# Editing an antibody Fv against an integron cassette protein

The target, an integron cassette protein from Cyanobacteriota: MTSLERHETVTSKTEVSNICVNGIWLLCHDHEYFLPYETFPWFENAPVKHIFNLEEPHPGHLYWPDLDVDLSLETIQHPERFPLIANAPLSEDT

The starting Fv, with heavy and light variable domains: VH: EVQLVQSGAEVKKPGASVKVSCKASGYTFTNRLIHWVRQAPGQGLEWIGYITPYFGKATYARKFQGRVTMTADTSTSTVYMELSSLRSEDTAVYYCARDAAYFSGILEYWGQGTLVTVSS VL: DVQVTQSPSSLSASVGDRVTITCRSSQSLLSSNGYNYLSWYLHKPGKAPQLLIYEASYRASGVPDRFSGSGSGTDFTLTISSLQPEDFATYYCQQSYTGPYTFGQGTKVEIK

Backbone model:
């Protein structure tokens, strides 16, 4: 989030923990989240190096600089509040 | 530098349609939502809807359902909003705005606005 | 849908005055992460709206520190600590907790 600023210190580990055939796994604030490519397509054909280059410039705001992908943790945690494109079903693993 | 450049002003008669364009630059076009917001004379800001450019899918405020269509052209990094069955009440400045993050709803960058005038 | 309502609808003030605008939401905008999804915008005729405050209290880039936001849950406040000539405008709150993303009706700040 290039224009947003925060004064809080991020104390929780945030990283990509796994890359799978159907999505990626994040470890964020002591929880794991599955991001299926069906919903988060920018990762499916991205270089592994770029997927692992994840920043959290503000707590709850995730940015991949090599991919120019900016996600809210709220969207990842509560996808039901943000209807998916074409009404595709969410993965039960999330 | 993120920029959203909109098409020029339009004058339409009641019952016609208008299609406003919003060309984006300075970021990866498919990675942020584009929202449309309007302001009629003497009125406040009114959210119309958004489009997800990667999927070409849109969500509209209930008031506009059935009259508005949003599309995206990834090859030109351009979003379009078409409003049909125009009435005098649709006279407004129409803005496109980019979401700060995917589904954040924080409207960080705005187009310059497009005046649409509906008059007989 | 989540509605947000501003108060007052308009006000008159002089340069140097402290101005306070309130925004009340029909439901809580506080997420499980502790963030309030409420933004404030400034809008002048003939110009695009400008983001001032996001997540209730964080200033957008380039916004002067005389602008501050506060509040949580359903009740939020925008404060301009010392009104400047360029601050005479209409101010809008907007909720981004869930779609559709709705704006308040606006507060017009006019010169006294």
């Amino acid at each position: 989030m290039t224009s947003l600023e925060r004064h809080e210190t991020v104390t929780s580990k945030t990283e990509v923990s796994n890359i799978c055939v159907n999505g990626i796994w994040l470890l964020c604030h002591d929880h794991e989240y599955f991001l299926p490519y069906e919903t988060f397509p920018w990762f499916e054909n991205a270089p592994v190096k770029h997927i692992f280059n994840l920043e959290e410039p503000h707590p709850g705001h995730l940015y991949w600089p090599d991919l120019d992908v900016d996600l809210s943790l709220e969207t990842i945690q509560h996808p039901e509040r943000f209807p998916l494109i074409a009404n595709a079903p969410l993965s039960e693993d999330t | 530098e993120v920029q959203l450049v909109q098409s020029g002003a339009e004058v339409k008669k009641p019952g016609a349609s208008v299609k406003v364009s919003c060309k984006a630059s300075g970021y990866t076009f498919t990675n942020r939502l584009i929202h449309w917001v309007r302001q009629a004379p003497g009125q406040g800001l009114e959210w119309i809807g958004y489009i997800t450019p990667y999927f070409g899918k849109a969500t509209y405020a209930r008031k506009f359902q059935g009259r508005v269509t949003m599309t995206a052209d990834t090859s030109t990094s351009t979003v379009y909003m078409e409003l049909s069955s125009l009435r005098s009440e649709d006279t407004a400045v129409y803005y496109c705005a980019r979401d700060a993050a995917y589904f954040s709803g924080i409207l960080e960058y705005w187009g310059q606005g497009t005046l649409v005038t509906v008059s007989s | 849908d989540v509605q947000v309502t501003q108060s007052p609808s308009s006000l008159s003030a002089s340069v140097g005055d402290r101005v306070t605008i309130t925004c009340r939401s029909s439901q809580s905008l506080l997420s499980s992460n502790g963030y309030n999804y409420l933004s404030w915008y400034l809008h002048k005729p003939g110009k695009a709206p400008q983001l001032l405050i996001y997540e209730a209290s964080y200033r957008a880039s380039g916004v002067p520190d005389r602008f501050s936001g506060s509040g949580s849950g359903t009740d939020f406040t925008l404060t301009i600590s010392s009104l400047q000539p360029e601050d005479f405008a209409t101010y809008y709150c907007q909720q981004s907790y869930t779609g559709p993303y709705t704006f308040g009706q606006g507060t017009k700040v006019e010169i006294k």

The site includes a hydrophobic patch at Pro41 and Trp42, a strand carrying Asp68, Asp70 and Leu71, and a stretch of helix and loop from Glu74 to Ile85. The heavy chain covers the patch and strand and reaches Thr75 and Phe82, while the light chain meets His61, Glu74 and Arg81.

Binder residues are always marked heavy or light, and unmarked residues belong to the target. Numbering is sequential along each chain. Nothing here is measured: structures and outcomes alike are computed predictions. Each candidate is compared with the parent sequence, the best design so far.

## Heavy asparagine 31 to aspartate, light tyrosine 54 to serine

Heavy Asn31 hydrogen-bonds to Trp42 and the backbone of Leu67 and Asp68, while light Tyr54 grazes His58. What follows when they become aspartate and serine?

The candidate ranks far lower and yields no reliable pose. Aspartate cannot donate hydrogen bonds as the amide does, and it brings negative charge near Asp68. That is a plausible cause, though the edits are not separated.

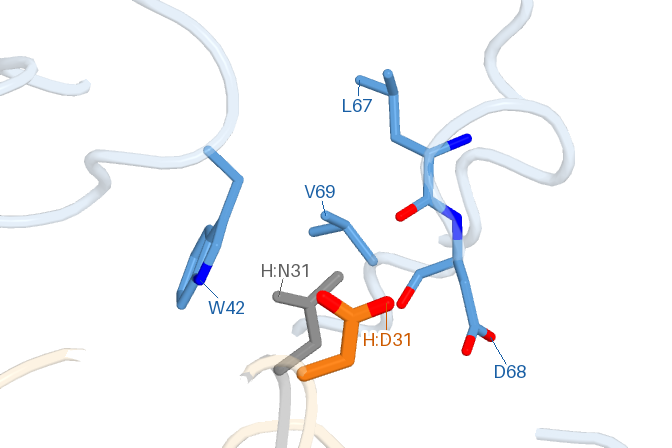
Heavy asparagine 31 to aspartate, overlaid on the parent's pose, with the old side chain gray, the new one orange and target Trp42, Leu67 and Asp68 blue. Only one of the repeated predictions is pictured each time, with dashes for its possible hydrogen bonds; the text goes by what most predictions agree on, which may be fewer bonds.

## Heavy threonine 28 to serine, heavy alanine 100 to tyrosine

Heavy Thr28 hydrogen-bonds to Asp68 through both backbone and side chain, and heavy Ala100 just reaches Asp70. Does shrinking one and enlarging the other matter?

The ranking hardly moves, so the parent sequence stays. Heavy Ser28 keeps the backbone bond but loses the side-chain one, and heavy Tyr100 rests against His61. Gain and loss may cancel.

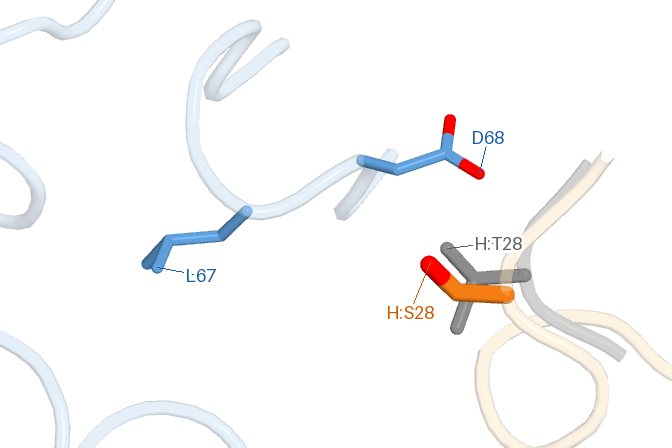
Heavy threonine 28 to serine, beside target Leu67 and Asp68.

## Heavy phenylalanine 55 to histidine, heavy phenylalanine 103 to tyrosine

Heavy Phe55 lies against Pro41 and Ile85, and heavy Phe103 against Thr75 and Phe82. How do more polar rings fare?

They rank about level with the parent sequence and are not kept. The pose shifts, with heavy His55 holding only Pro41 and heavy Tyr103 keeping both partners. These rings seem to preserve enough packing.

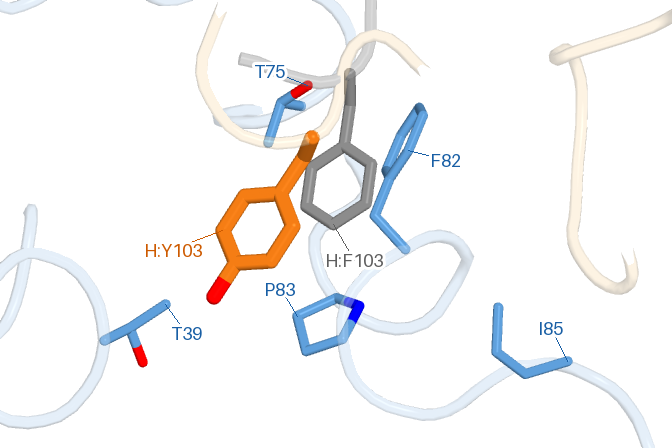
Heavy phenylalanine 103 to tyrosine, near target Thr75 and Phe82.

## Heavy alanine 101 to proline, heavy phenylalanine 103 to leucine

In CDR-H3, heavy Ala101 touches only Asp70, while heavy Phe103 covers Thr75 and Phe82. What do proline and leucine do here?

They make a better predicted binder, which becomes the parent sequence. Heavy Pro101 fits against His61, Asp70, Leu71 and Ser72, heavy Leu103 retains the ring's partners, and the heavy Thr30 backbone gains a hydrogen bond to Trp42. Proline may both fill space and stiffen the loop, but either edit could contribute.

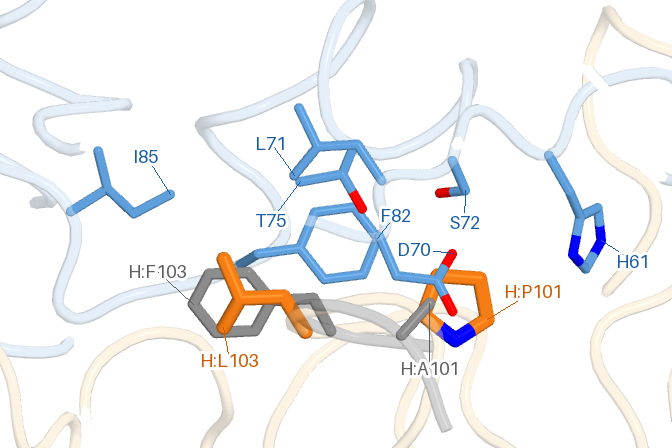
Heavy alanine 101 to proline and phenylalanine 103 to leucine, with target His61, Asp70, Thr75 and Phe82.

## Heavy proline 101 to aspartate, light serine 32 to aspartate

Heavy Pro101 sits on the strand around Asp70, and light Ser32 hydrogen-bonds to His78. What if both become acidic?

Predicted binding is much poorer. Light Asp32 still bonds to His78. In a shifted pose, heavy Asp101 hydrogen-bonds to His61 but loses Ser72. Placing a carboxylate against Asp70 and giving up proline's rigidity are both likely costs.

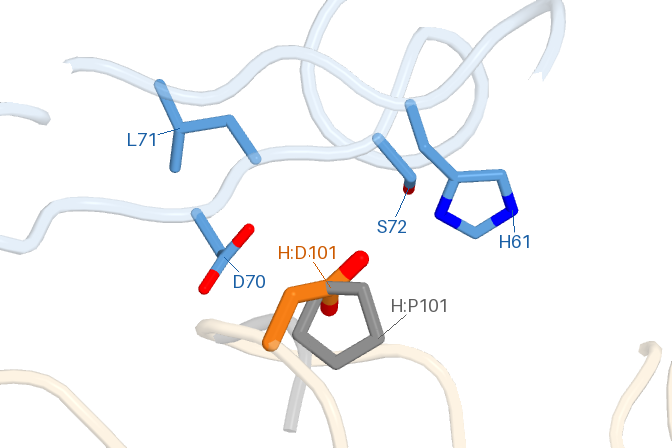
Heavy proline 101 to aspartate, among target His61, Asp70, Leu71 and Ser72.

## Heavy threonine 52 to aspartate, light serine 32 to aspartate

Heavy Thr52 only brushes Leu84, and light Ser32 bonds to His78. How does this pair of aspartates compare?

This candidate ranks higher, and both edits carry forward. Light Asp32 keeps the His78 bond, heavy Asp52 has no lasting target contact, and heavy Tyr50 loses a bond to the Pro83 backbone. The contacts do not explain the gain. The shared light edit does suggest that heavy Asp101 is the previous candidate's problem.

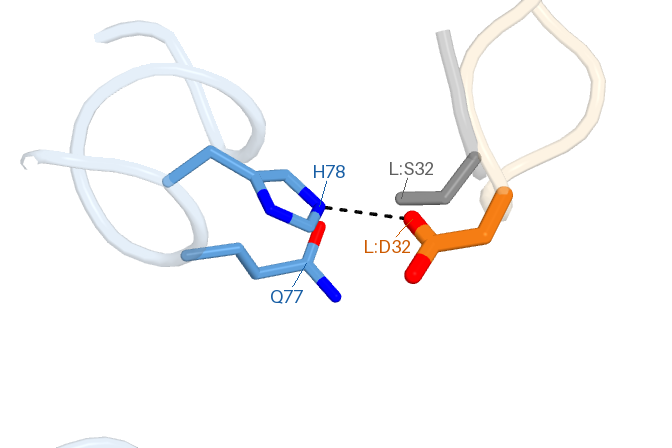
Light serine 32 to aspartate, beside target Gln77 and His78.

## Heavy leucine 103 to glycine, light aspartate 32 to serine

Heavy Leu103 leans on Thr75 and Phe82, and light Asp32 bonds to His78. What comes of removing the first side chain and reverting the second?

The result is a far poorer predicted binder that cannot be placed with confidence. Since serine also bonds to His78 in earlier designs, the likelier cause is glycine, which removes hydrophobic bulk and loosens the loop.

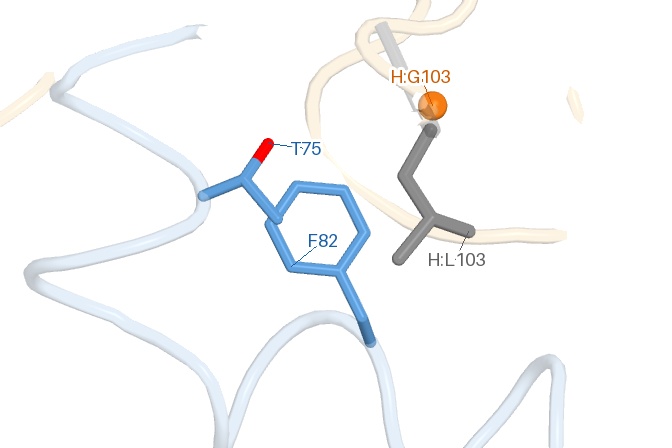
Heavy leucine 103 to glycine, overlaid on the parent's pose near target Thr75 and Phe82.

## Heavy tyrosine 54 to serine, light glycine 99 to tyrosine

Heavy Tyr54 covers Pro41 and Trp42, whereas light Gly99 scarcely meets Arg81. What happens when one chain loses a tyrosine and the other gains one?

The candidate ranks much lower. The pose moves, and light Tyr99 reaches Phe82 and Pro83, but heavy Ser54 only skims the hydrophobic patch. Uncovering that patch probably hurts, and replacing glycine may also distort CDR-L3.

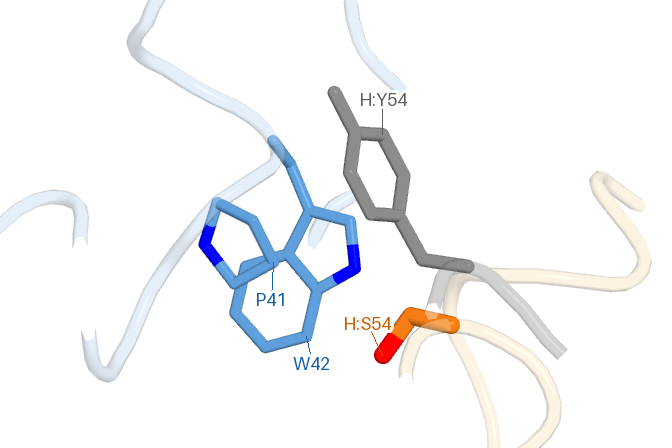
Heavy tyrosine 54 to serine, facing target Pro41 and Trp42.

## Heavy tyrosine 54 to leucine, heavy lysine 57 to phenylalanine

Heavy Tyr54 rests on Pro41 and Trp42, and heavy Lys57 has no regular target partner. Do purely hydrophobic side chains suit these positions?

Together they rank lower. Heavy Phe57 finds Ile85, while heavy Leu54 holds Pro41 but not Trp42. A broad aromatic ring may be needed to span both.

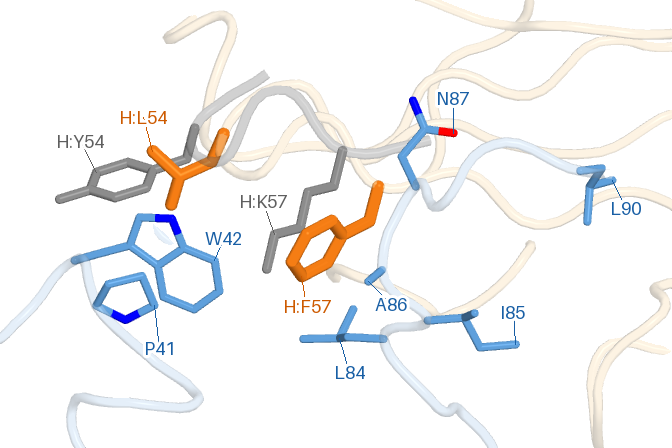
Heavy tyrosine 54 to leucine and lysine 57 to phenylalanine, with target Pro41, Trp42 and Ile85.

## Heavy leucine 103 to aspartate, light tyrosine 54 to asparagine

Heavy Leu103 contacts Thr75 and Phe82, and light Tyr54 grazes His58 and His61. How do small polar replacements do?

They rank far below the parent sequence, and no dependable pose emerges. Aspartate is close to leucine in shape, but burying its charge against Phe82 would be costly. The light edit may also play a part.

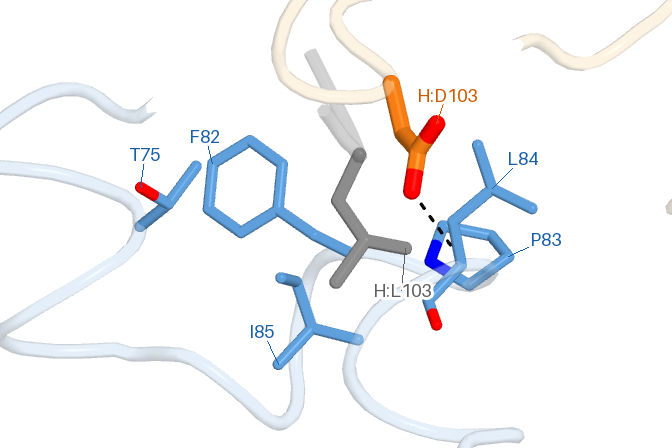
Heavy leucine 103 to aspartate, near target Thr75, Phe82, Leu84 and Ile85.

## Heavy lysine 57 to phenylalanine, heavy alanine 58 to leucine

Neither heavy Lys57 nor heavy Ala58 touches the target consistently. What does hydrophobic bulk do at this edge?

It gives a poorer predicted binder. Yet heavy Phe57 meets Leu84 and Ala86, and heavy Leu58 touches Asn87 and forms a backbone hydrogen bond with Ile85. These added contacts leave the decline unexplained, although both candidates with heavy Phe57 rank lower.

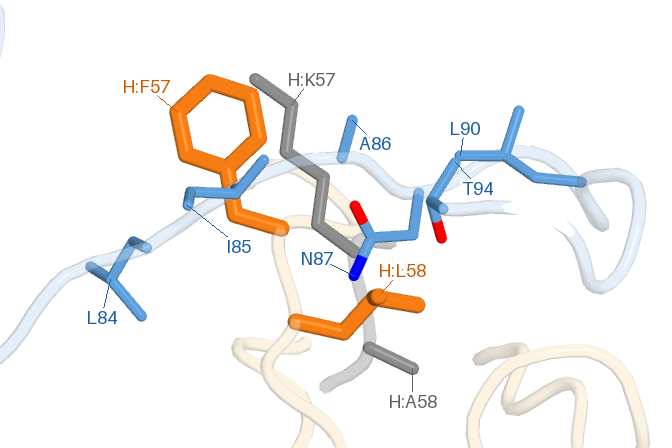
Heavy lysine 57 to phenylalanine and alanine 58 to leucine, along target Leu84 to Asn87.

## Heavy phenylalanine 55 to leucine, heavy alanine 100 to histidine

Heavy Phe55 presses on Pro41, and heavy Ala100 brushes Asp70. Where do leucine and histidine leave the ranking?

It ends up far lower. The pose shifts, heavy Leu55 leaves Pro41 for Asn87, Ala88 and Pro89, and heavy His100 still only brushes Asp70. Heavy Asn31 and heavy Pro101 both lose packing. A ring at heavy 55 may help hold Pro41, as histidine does earlier, but the edits are not isolated.

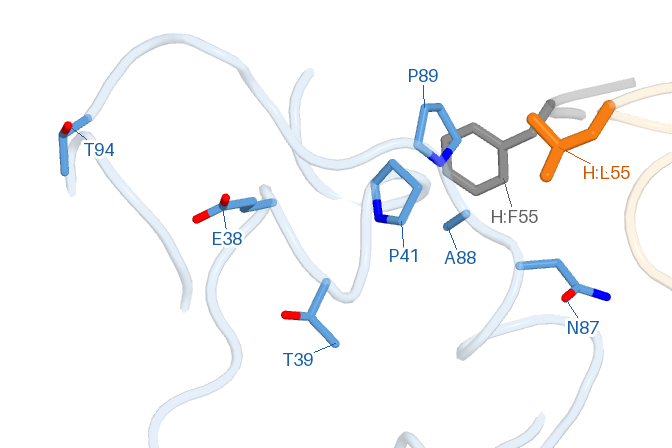
Heavy phenylalanine 55 to leucine, with target Pro41, Asn87, Ala88 and Pro89.

## Heavy proline 101 to asparagine, light asparagine 33 to methionine

Heavy Pro101 touches His61 and Asp70 through Ser72, while light Asn33 hydrogen-bonds to Glu74 and Gln77. What if the first turns polar and the second nonpolar?

This is a much poorer predicted binder. Heavy Asn101 retains only Asp70, and light Met33 trades hydrogen bonds for packing against Leu73 and Glu74. Either loss could account for the drop.

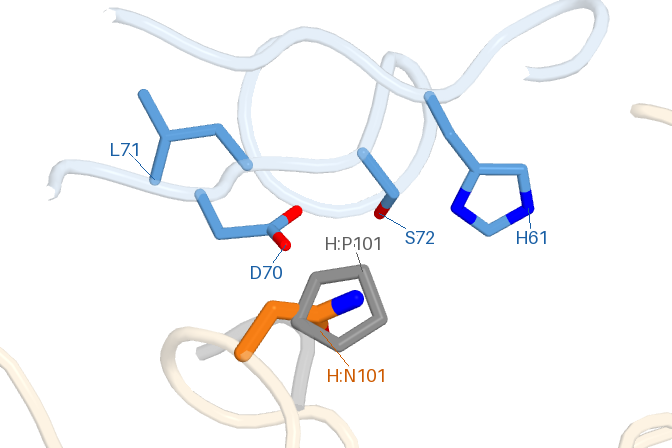
Heavy proline 101 to asparagine, among target His61, Asp70, Leu71 and Ser72.

## Heavy tyrosine 27 to arginine, heavy threonine 30 to isoleucine

Heavy Tyr27 makes glancing contact with Asp68, as heavy Thr30 does with Trp42. What is the effect of a positive charge near the acid and a hydrophobic group near the ring?

The candidate ranks lower. Heavy Arg27 only skims Asp66 and Asp68, heavy Ile30 remains marginal, and heavy Asn31 loses its hydrogen bond to Trp42. The edits may disturb the shape of CDR-H1.

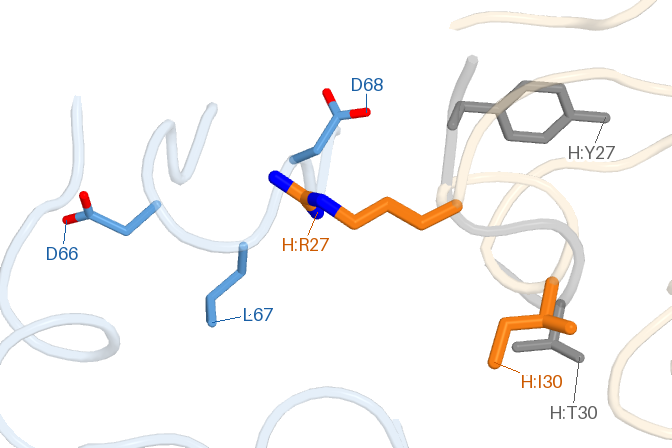
Heavy tyrosine 27 to arginine and threonine 30 to isoleucine near target Asp66 to Asp68, with the parent overlaid on the new pose.

## Heavy asparagine 31 to aspartate, heavy tyrosine 50 to asparagine

Heavy Asn31 links Trp42 to the backbone of Leu67 and Asp68, and heavy Tyr50 now lacks a steady contact. How does the aspartate edit fare in this company?

It again ranks far lower, with no trustworthy pose. Two such results implicate the loss of the amide donor, though neither tests that edit alone.

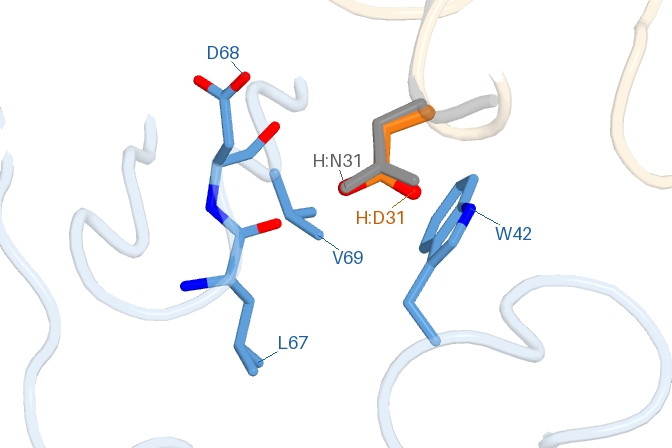
Heavy asparagine 31 to aspartate, beside target Trp42, Leu67 and Asp68.

## Heavy lysine 57 to glutamate, light tyrosine 54 to alanine

Heavy Lys57 has no settled contact, and light Tyr54 lightly meets His58 and His61. Does reversing a charge and removing a ring register?

The ranking is essentially unchanged, and the parent sequence stays. Heavy Glu57 grazes Ala86 and Asn87, and light Ala54 has no steady partner. Both positions look peripheral, which suggests that the heavy edits drive the earlier drops involving light 54.

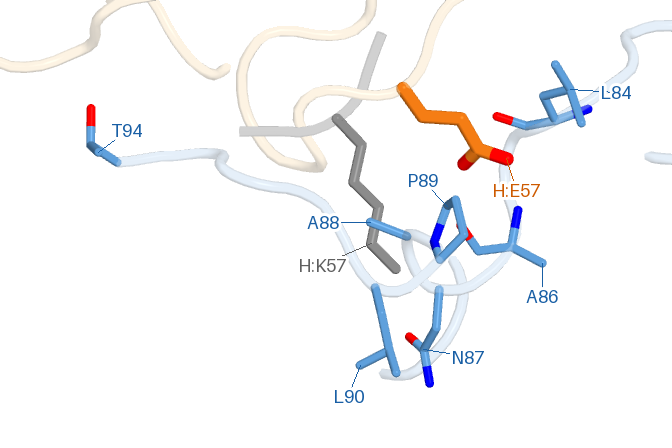
Heavy lysine 57 to glutamate, near target Ala86 and Asn87.

## Light serine 96 to aspartate, light threonine 98 to isoleucine

In CDR-L3, light Ser96 makes no lasting target contact and light Thr98 just reaches Arg81. What do aspartate and isoleucine bring?

The candidate is a better predicted binder and becomes the parent sequence. Neither position changes its contacts, though heavy Thr59 now rests on Pro83. The contacts offer no clear explanation; altered loop shape or longer-range attraction to Arg81 is possible.

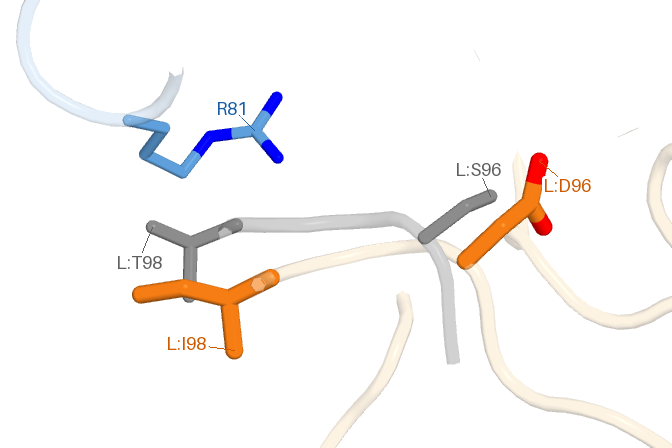
Light serine 96 to aspartate and threonine 98 to isoleucine, with target Arg81.

## Heavy proline 101 to isoleucine, heavy tyrosine 102 to arginine

Heavy Pro101 meets His61 and Asp70 through Ser72. Heavy Tyr102 lies against Trp42 and Leu71 and pairs its backbone with that of Asp70. Can isoleucine and arginine take these roles?

They rank far lower. Both keep the same partners, but heavy Leu33 and heavy Leu103 lose Leu84, and heavy Thr59 loses Pro83. Lost rigidity or a charge in hydrophobic surroundings may be responsible, since the same neighbors need not mean the same fit.

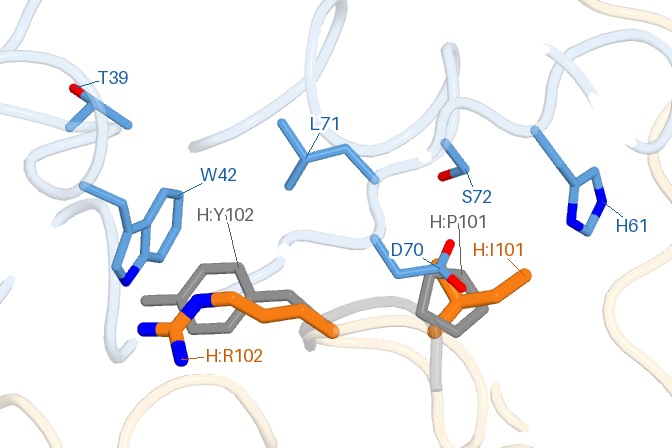
Heavy proline 101 to isoleucine and tyrosine 102 to arginine, with target Trp42, His61, Asp70 and Leu71.

## The resulting design

The best design combines heavy threonine 52 to aspartate, alanine 101 to proline and phenylalanine 103 to leucine with light serine 32 to aspartate, serine 96 to aspartate and threonine 98 to isoleucine. It is a far better predicted binder than the starting Fv, with a confidently modelled interface.

Its sequence: VH: EVQLVQSGAEVKKPGASVKVSCKASGYTFTNRLIHWVRQAPGQGLEWIGYIDPYFGKATYARKFQGRVTMTADTSTSTVYMELSSLRSEDTAVYYCARDAPYLSGILEYWGQGTLVTVSS VL: DVQVTQSPSSLSASVGDRVTITCRSSQSLLSDNGYNYLSWYLHKPGKAPQLLIYEASYRASGVPDRFSGSGSGTDFTLTISSLQPEDFATYYCQQDYIGPYTFGQGTKVEIK

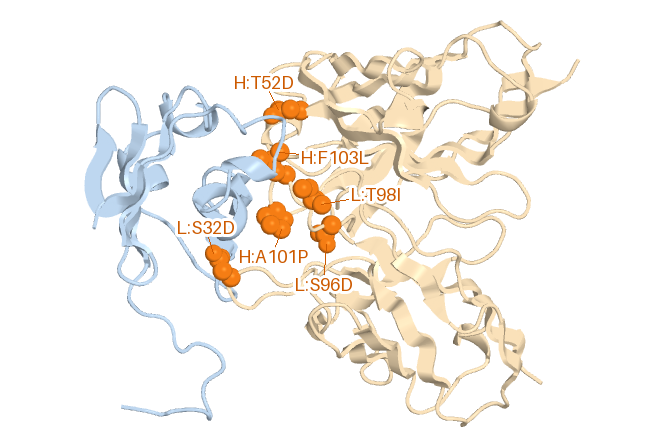
The whole final complex, with the target pale blue, the binder pale orange and side chains that differ from the start as orange spheres.

## What this target wants from a binder

The predictions favor a CDR-H3 with proline at heavy 101 against the Asp70 strand, tyrosine at heavy 102 on Trp42 and Leu71, and a hydrophobic side chain such as leucine at heavy 103 on Thr75 and Phe82. They also favor a neutral amide at heavy 31 and aromatic rings at heavy 54 and 55 over the Pro41 patch. Heavy Thr28 and heavy Arg32 engage Asp68, while polar light residues, including light Asn33 and light Glu55, bond to Glu74 and His61.

Aspartates at heavy 52, light 32 and light 96, and isoleucine at light 98, accompany predicted gains, though paired edits leave individual credit uncertain. The predictions disfavor aspartate at heavy 31, 101 or 103, stripping the side chain from heavy 54 or 103, and adding hydrophobic bulk around heavy 57, even where it brings new contacts.